Scientist: The target is a nucleotidyltransferase family protein from Lentisphaerota, possibly just one domain of it. The site spans several strands and their neighboring loops, mixing acidic and hydrophobic side chains.

The target sequence is: MMENGIKPAIFKHLEVYGVPFVVIGGHAVNYYGFVRATEDVDIVFLRTPASEKKLFQALQEIHASWISNEVDPDTGYEKEIPVSMGFLESNHLMMLNTDLGYLDIFDFIPGFPEISTEELFDTAENYRGTKIVSLEWLKKIKSASGRSKDLEDLKNLP

The starting design, an 87-residue minibinder, is: QRPPRSKRAYRKIIAIIENTLERALENGSDIDPTVIRIIRAMLDDIEFPNNSAVREKIETLKDSLDTATVEEILSRLDDLEKILDSS

Folding the sequences together gives this model.
């Protein structure tokens, strides 16, 4: 949550590991329009062989896991599987549980997967060392978020 | 205790796919093959293991991506979301 000048611990963690990311979603909306914070942290990650290694190391440290479709017979719950390099390399959207909360990592622009993520990085704002998606891109992503998104977020953005 | 994340996750995945497809309709263009591959991968991320009807619906939708119209794909996504919501 970007309220009161305090940023989520997960941003600092990723920054310490040198992971290149841009904040999108509810935390970006809060940055511009003071919409209530969400539980999820949403980021767009700049994927390269080097950044994959940094992300993997950062995620291992906070015990990142994903929920599989296999039920553990001992608990009756779906198994949480630690993020592996193979999972990281093969998934475009990683929806993760971590020691620092829920983290959703895209390697594409939601709604605009054909456009290079560098567009977000080149236009991002910097807030206390964290890259935040530009207002123009945030509005595009929210406008393209059609069906179940309410227009109220867009009305509250400046 | 383990949080129940799967139902919320599919809504986000479906919303992203729908938004991508609705933008393609507005532009009047065929869907880029790269976009199709990403949509297929995101559908695989919908993990709802205790419901074979959901799995079958997801596989049918994936199989149709190369041949169905955007409108048909969106209608199938609506049906999928309704089944997931009621599960």
């Amino acid at each position: 949550m970007m309220e009161n000048g305090i940023k989520p611990a997960i941003f600092k963690h990723l920054e310490v590991y040198g992971v290149p990311f841009v904040v999108i979603g509810g935390h970006a909306v809060n940055y511009y329009g003071f919409v209530r914070a969400t539980e999820d942290v949403d980021i767009v990650f700049l994927r390269t062989p080097a950044s994959e290694k940094k992300l993997f190391q950062a995620l291992q440290e906070i015990h990142a896991s994903w929920i599989s479709n296999e039920v553990d017979p001992d608990t009756g719950y779906e198994k949480e599987i630690p993020v592996s390099m193979g999972f990281l390399e093969s998934n475009h959207l990683m929806m993760l549980n971590t020691d620092l909360g829920y983290l959703d990592i895209f390697d594409f622009i939601p709604g605009f997967p054909e456009i290079s993520t560098e567009e977000l990085f080149d236009t991002a704002e910097n807030y206390r060392g964290t890259k935040i998606v530009s207002l123009e891109w945030l509005k595009k992503i929210k406008s393209a978020s059609g069906r179940s998104k309410d227009l109220e977020d867009l009305k509250n953005l400046p | 205790q383990r949080p129940p994340r799967s139902k919320r996750a599919y809504r986000k995945i479906i919303a992203i796919i729908e938004n991508t497809l609705e933008r393609a309709l507005e532009n009047g263009s065929d869907i880029d093959p790269t976009v199709i591959r990403i949509i297929r991968a995101m559908l695989d991320d919908i993990e709802f293991p205790n419901n074979s009807a959901v799995r079958e619906k997801i596989e049918t939708l994936k199989d149709s991506l190369d041949t169905a119209t955007v409108e048909e794909i969106l209608s199938r996504l609506d049906d999928l979301e309704k089944i997931l919501d009621s599960s």

Colleague: All the structures are predictions, and every effect on binding is computed from them rather than measured. Each round is compared with the baseline, the best design so far.

Scientist: The first round is I16T. In the binder's first helix, Ile16 rests against the target's Phe106 and Phe108. What happens?

Colleague: The substitution is computed to be unfavorable, and no reliable pose emerges. Threonine is smaller and more polar, so it probably covers those aromatic rings poorly.

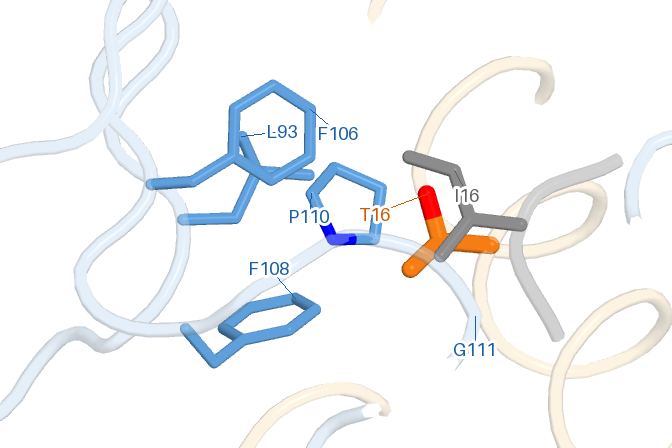
I16T near the target's Phe106 and Phe108, with the old side chain gray, the new one orange and target residues blue. Here and below, any dashes link polar atoms that lie close in one sampled model; the text counts only contacts that most of the models share.

Scientist: What about K12S? Lys12, a turn earlier, forms salt bridges with the target's Asp42 and Asp104 and lies against its Met95.

Colleague: That is computed to be strongly unfavorable, leaving the placement uncertain. Serine has neither the charge to pair with the aspartates nor lysine's reach, which likely explains the loss.

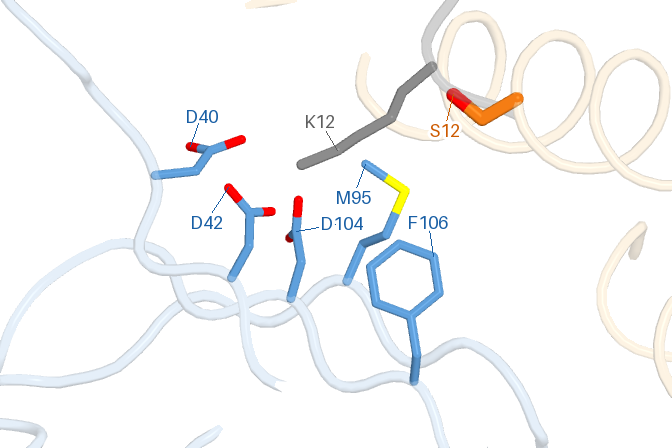
K12S with the target's Asp42, Met95 and Asp104.

Scientist: And E22K? Glu22 is in the same helix, with no lasting target contact.

Colleague: The charge reversal is computed to be neutral. Lysine finds no steady partner either, so we keep the baseline.

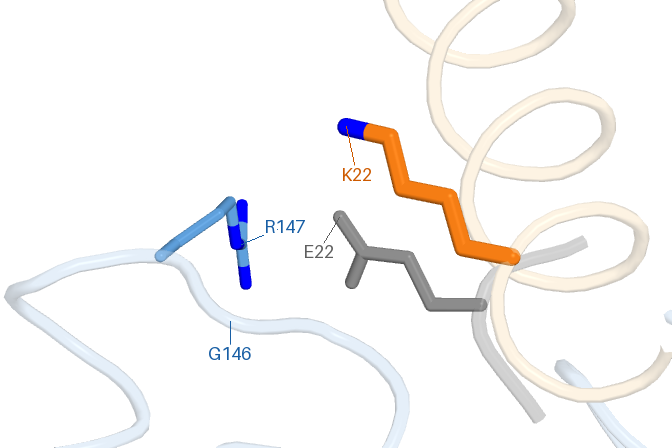
E22K beside the target's Gly146 and Arg147.

Scientist: How does K12T fare, replacing the lysine that meets the target's Asp42, Asp104 and Met95?

Colleague: It is computed to be unfavorable. Threonine still touches Met95, and the binder's Asp45 gains contact with the target's Asn91, but the salt bridges vanish. Together with serine, this suggests the position needs a long, positive side chain.

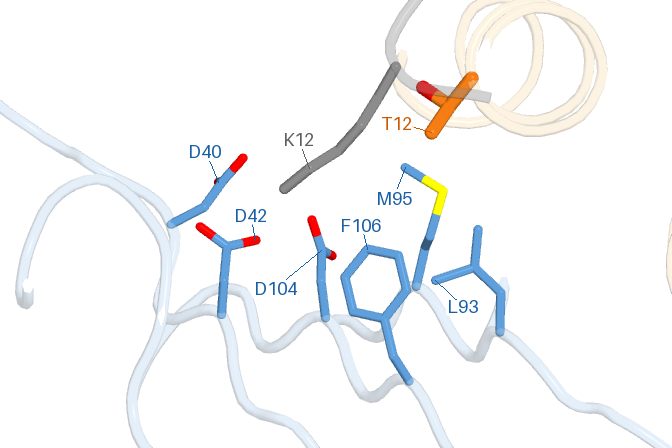
K12T among the target's Asp42, Leu93, Met95 and Asp104.

Scientist: Take R5F. Early in the first helix, Arg5 touches the target's Ile67, Met95 and Tyr102, hydrogen-bonds to the Leu96 backbone and pairs with Asp104.

Colleague: Phenylalanine there is computed to be unfavorable, with no dependable pose. A rigid, nonpolar ring may suit this partly polar spot less well than a flexible, polar chain.

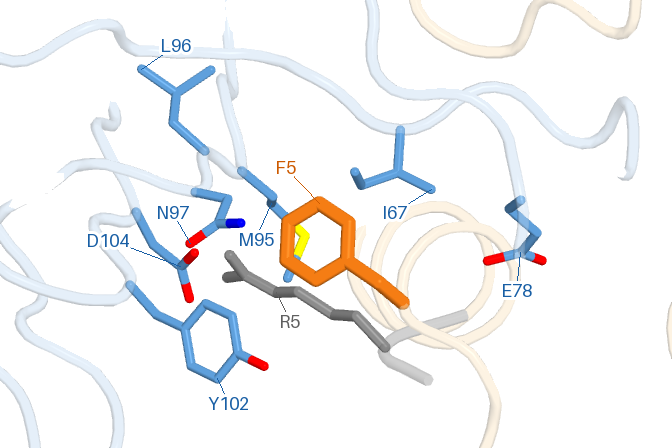
R5F near the target's Ile67, Met95, Tyr102 and Asp104.

Scientist: What does E18L do? Glu18, in the first helix, has no persistent partner on the target.

Colleague: It is computed to be highly unfavorable, and the complex cannot be placed with confidence. The contacts don't explain why.

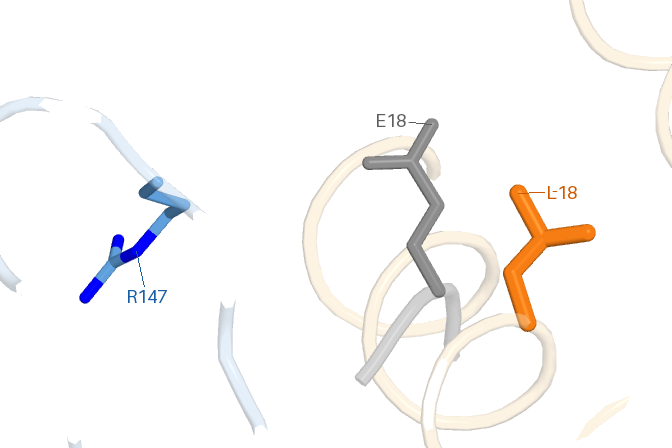
E18L beside the target's Arg147.

Scientist: Then R23Q. Farther along that helix, Arg23 hydrogen-bonds to the target's Gly111 backbone, leans on Phe112 and forms a salt bridge with Glu114.

Colleague: The change is computed to be very unfavorable, and yields no trustworthy pose. Glutamine can hydrogen-bond, but it is shorter and uncharged, so it probably cannot hold that loop as arginine does.

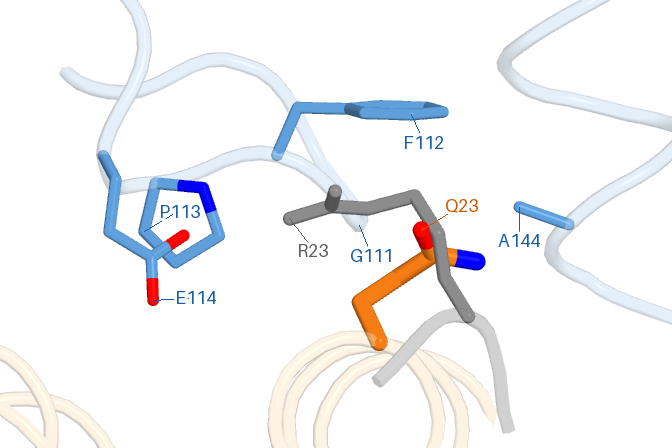
R23Q with the target's Gly111, Phe112 and Glu114.

Scientist: This round pairs S6F with P49K. Ser6, in the first helix, touches the target's Glu78, while Pro49, in a loop, grazes its Glu70.

Colleague: Together they are computed to be roughly neutral, so neither is kept. Phe6 meets the target's Ile67, Asn97 and Tyr102, and Lys49 reaches its Trp66 and Phe87. The pose shifts, and among other changes the binder's Arg8 loses its salt bridge to the target's Asp40. Gains and losses may cancel.

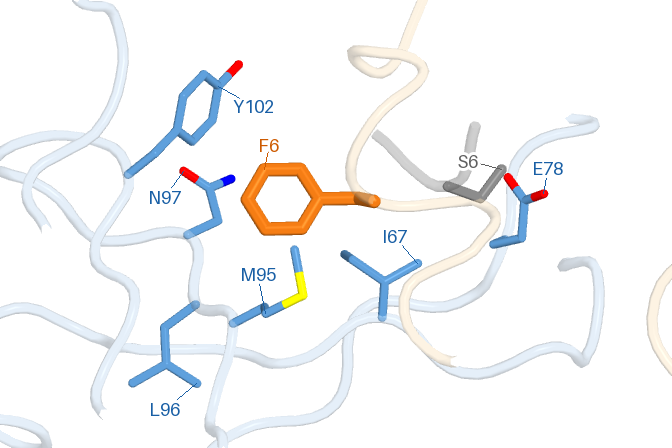
S6F near the target's Ile67, Glu78, Asn97 and Tyr102.

Scientist: And E47S? Glu47, in the loop after the second helix, brushes the target's Trp66 and Asn69.

Colleague: This one is computed to be favorable and becomes the baseline. Serine only skims the target's Ile67, Ser68, Asn69 and Glu78. Elsewhere, the binder's Ala15 gains contact with Arg147, and its Ile38 with His92 and Phe108, while its Ile16 loses Phe108. Removing a negative charge near Glu78 may let the binder settle better.

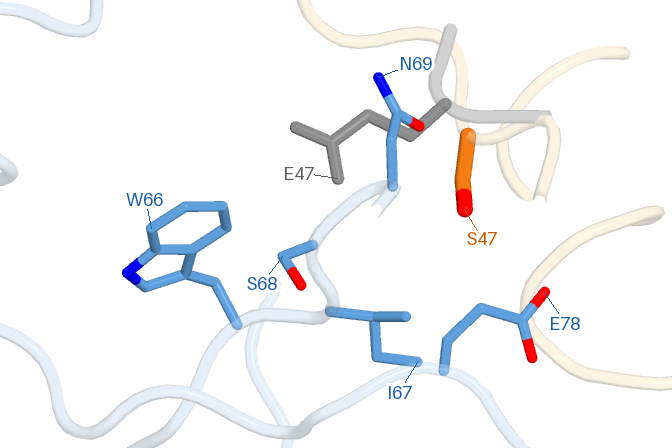
E47S alongside the target's Trp66, Ser68, Asn69 and Glu78.

Scientist: With Ser47 in place, what about N19D? Asn19, in the first helix, sits against the target's Ala144 and Ser145.

Colleague: Aspartate is computed to make little difference and is not retained. It keeps those contacts and adds a salt bridge to the target's Arg147. However, the contacts just gained by the binder's Ala15 and Ile38 disappear, perhaps offsetting that.

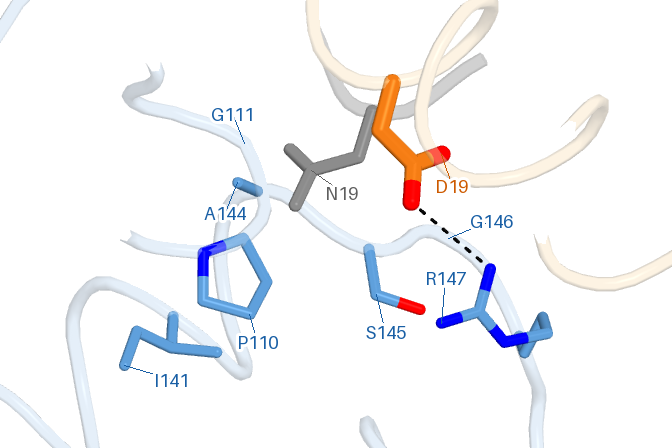
N19D with the target's Ala144, Ser145 and Arg147.

Scientist: Suppose R5E accompanies N19D. In this baseline, Arg5 pairs with the target's Asp40 and Asp104 and touches Ile67, Met95 and Tyr102. Asn19 still meets Ala144 and Ser145.

Colleague: The combination is computed to be about neutral, and the baseline stands. Glu5 keeps only Ile67, and Asp19 keeps its neighbors without the salt bridge. The binder's Ser6 gains contact with the target's Asn69 and a backbone hydrogen bond to Glu78, which may compensate. Positive charge at position 5 therefore seems dispensable here.

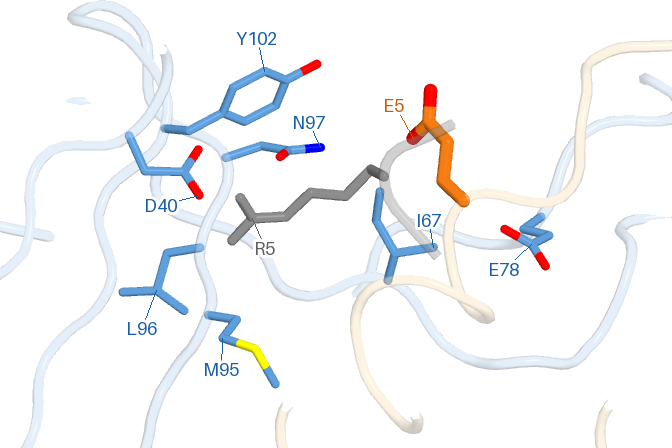
R5E near the target's Asp40, Ile67, Met95 and Tyr102.

Scientist: How about A24F with D45Q? Ala24, in the first helix, has no stable target contact. Asp45, in the second, lightly touches the target's Asn91 and Leu93.

Colleague: The pair is computed to be favorable, and both join the baseline. Phe24 just grazes the target's Glu114. Gln45 rests against Asn91, hydrogen-bonding to it and to the backbones of His92 and Leu93. Its longer amide side chain plausibly suits those polar groups, but neither substitution appears alone, so the credit cannot be assigned.

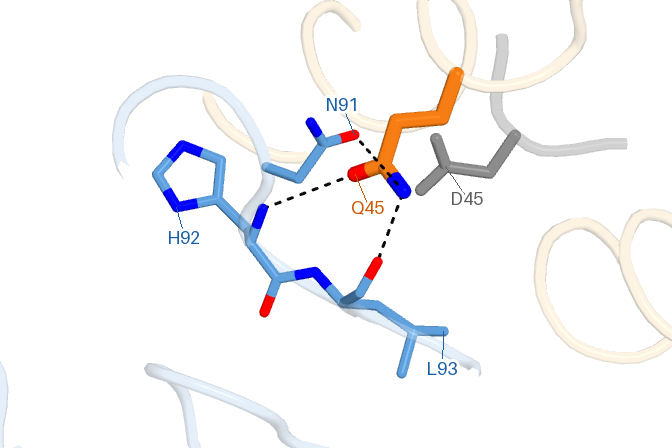
D45Q with the target's Asn91, His92 and Leu93.

Scientist: Now R2P with N19D. Arg2, in the binder's opening loop, contacts the target's Glu39 and Tyr102. Asn19 now touches Ala144 and Ser145 and hydrogen-bonds to their backbones.

Colleague: Their joint effect is computed to be negligible, so neither carries forward. Pro2 has no steady contact, and Asp19 stays in place without the hydrogen bonds. Those interactions apparently contribute little.

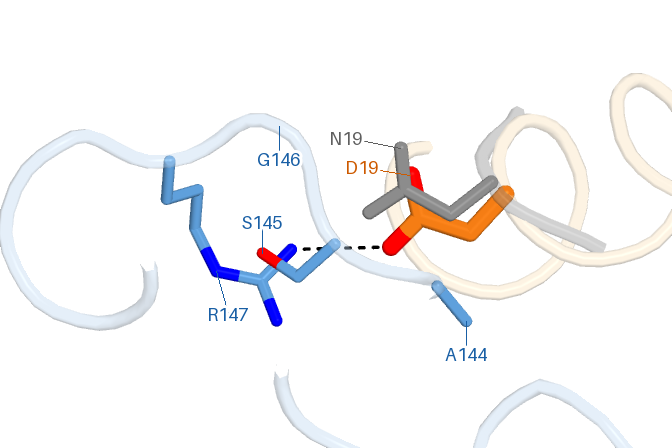
N19D beside the target's Ala144, Ser145 and Gly146.

Scientist: What happens with T20E? Thr20, in the first helix, nestles against the target's Gly111 and Pro113.

Colleague: Glutamate is computed to be unfavorable. It keeps both contacts and adds a hydrogen bond to the Gly111 backbone, but the binder's Ala9 loses the target's Met95, and its Asn19 loses Ala144. The longer, charged side chain may nudge the helix out of position.

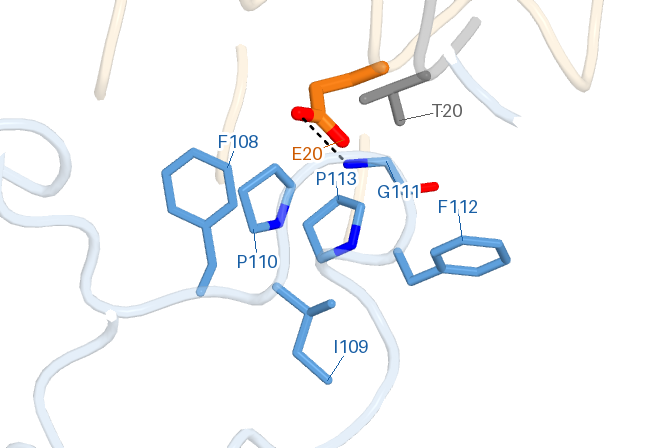
T20E with the target's Gly111 and Pro113.

Scientist: And P3S? Pro3, in the opening loop, makes no consistent target contact.

Colleague: Serine is computed to be favorable, and we keep it. It lies against the target's Tyr77 and hydrogen-bonds to Glu78 through both side chain and backbone. The binder's Gln1 also reaches Tyr77, and its Arg2 pairs with Glu78, though some contacts elsewhere lapse. Unlike proline, serine offers a backbone NH and a hydroxyl, which probably helps anchor this end.

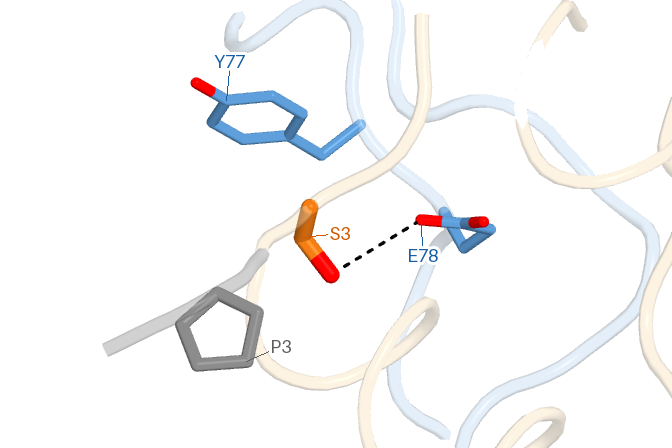
P3S near the target's Tyr77 and Glu78, with the old binder laid onto the new pose.

Scientist: Which design is best overall?

Colleague: The one carrying P3S, A24F, D45Q and E47S. It is computed to be far more favorable than the start, with a confidently predicted interface.

Its sequence is: QRSPRSKRAYRKIIAIIENTLERFLENGSDIDPTVIRIIRAMLDQISFPNNSAVREKIETLKDSLDTATVEEILSRLDDLEKILDSS

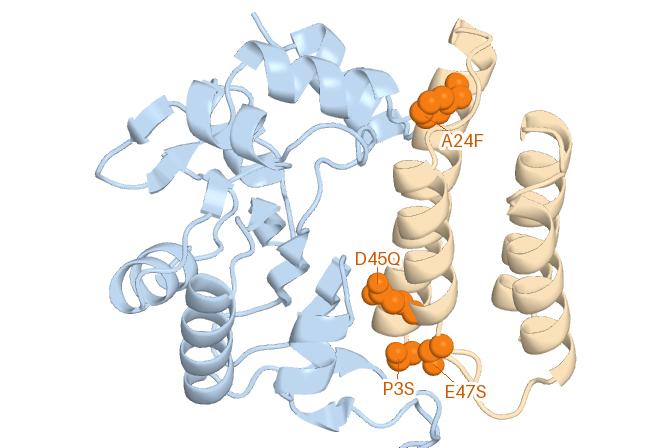
The final complex, with the target pale blue, the binder pale orange and side chains that differ from the start as orange spheres.

Scientist: So what does this target want from a binder?

Colleague: The predictions favor long, positive side chains at binder position 12, facing the target's Asp40, Asp42 and Asp104, and at 23, facing Glu114. They favor hydrophobic isoleucine at 16, against Phe106, and compact threonine at 20, against Gly111 and Pro113. Around that core, they favor serine at 3 and 47, near the target's Glu78 and Asn69, and glutamine at 45 together with phenylalanine at 24.

Positions 19 and 22 tolerate the charge changes tried. The predictions argue against short, uncharged replacements at 12 or 23, threonine at 16, glutamate at 20, phenylalanine at 5 and, for unexplained reasons, leucine at 18.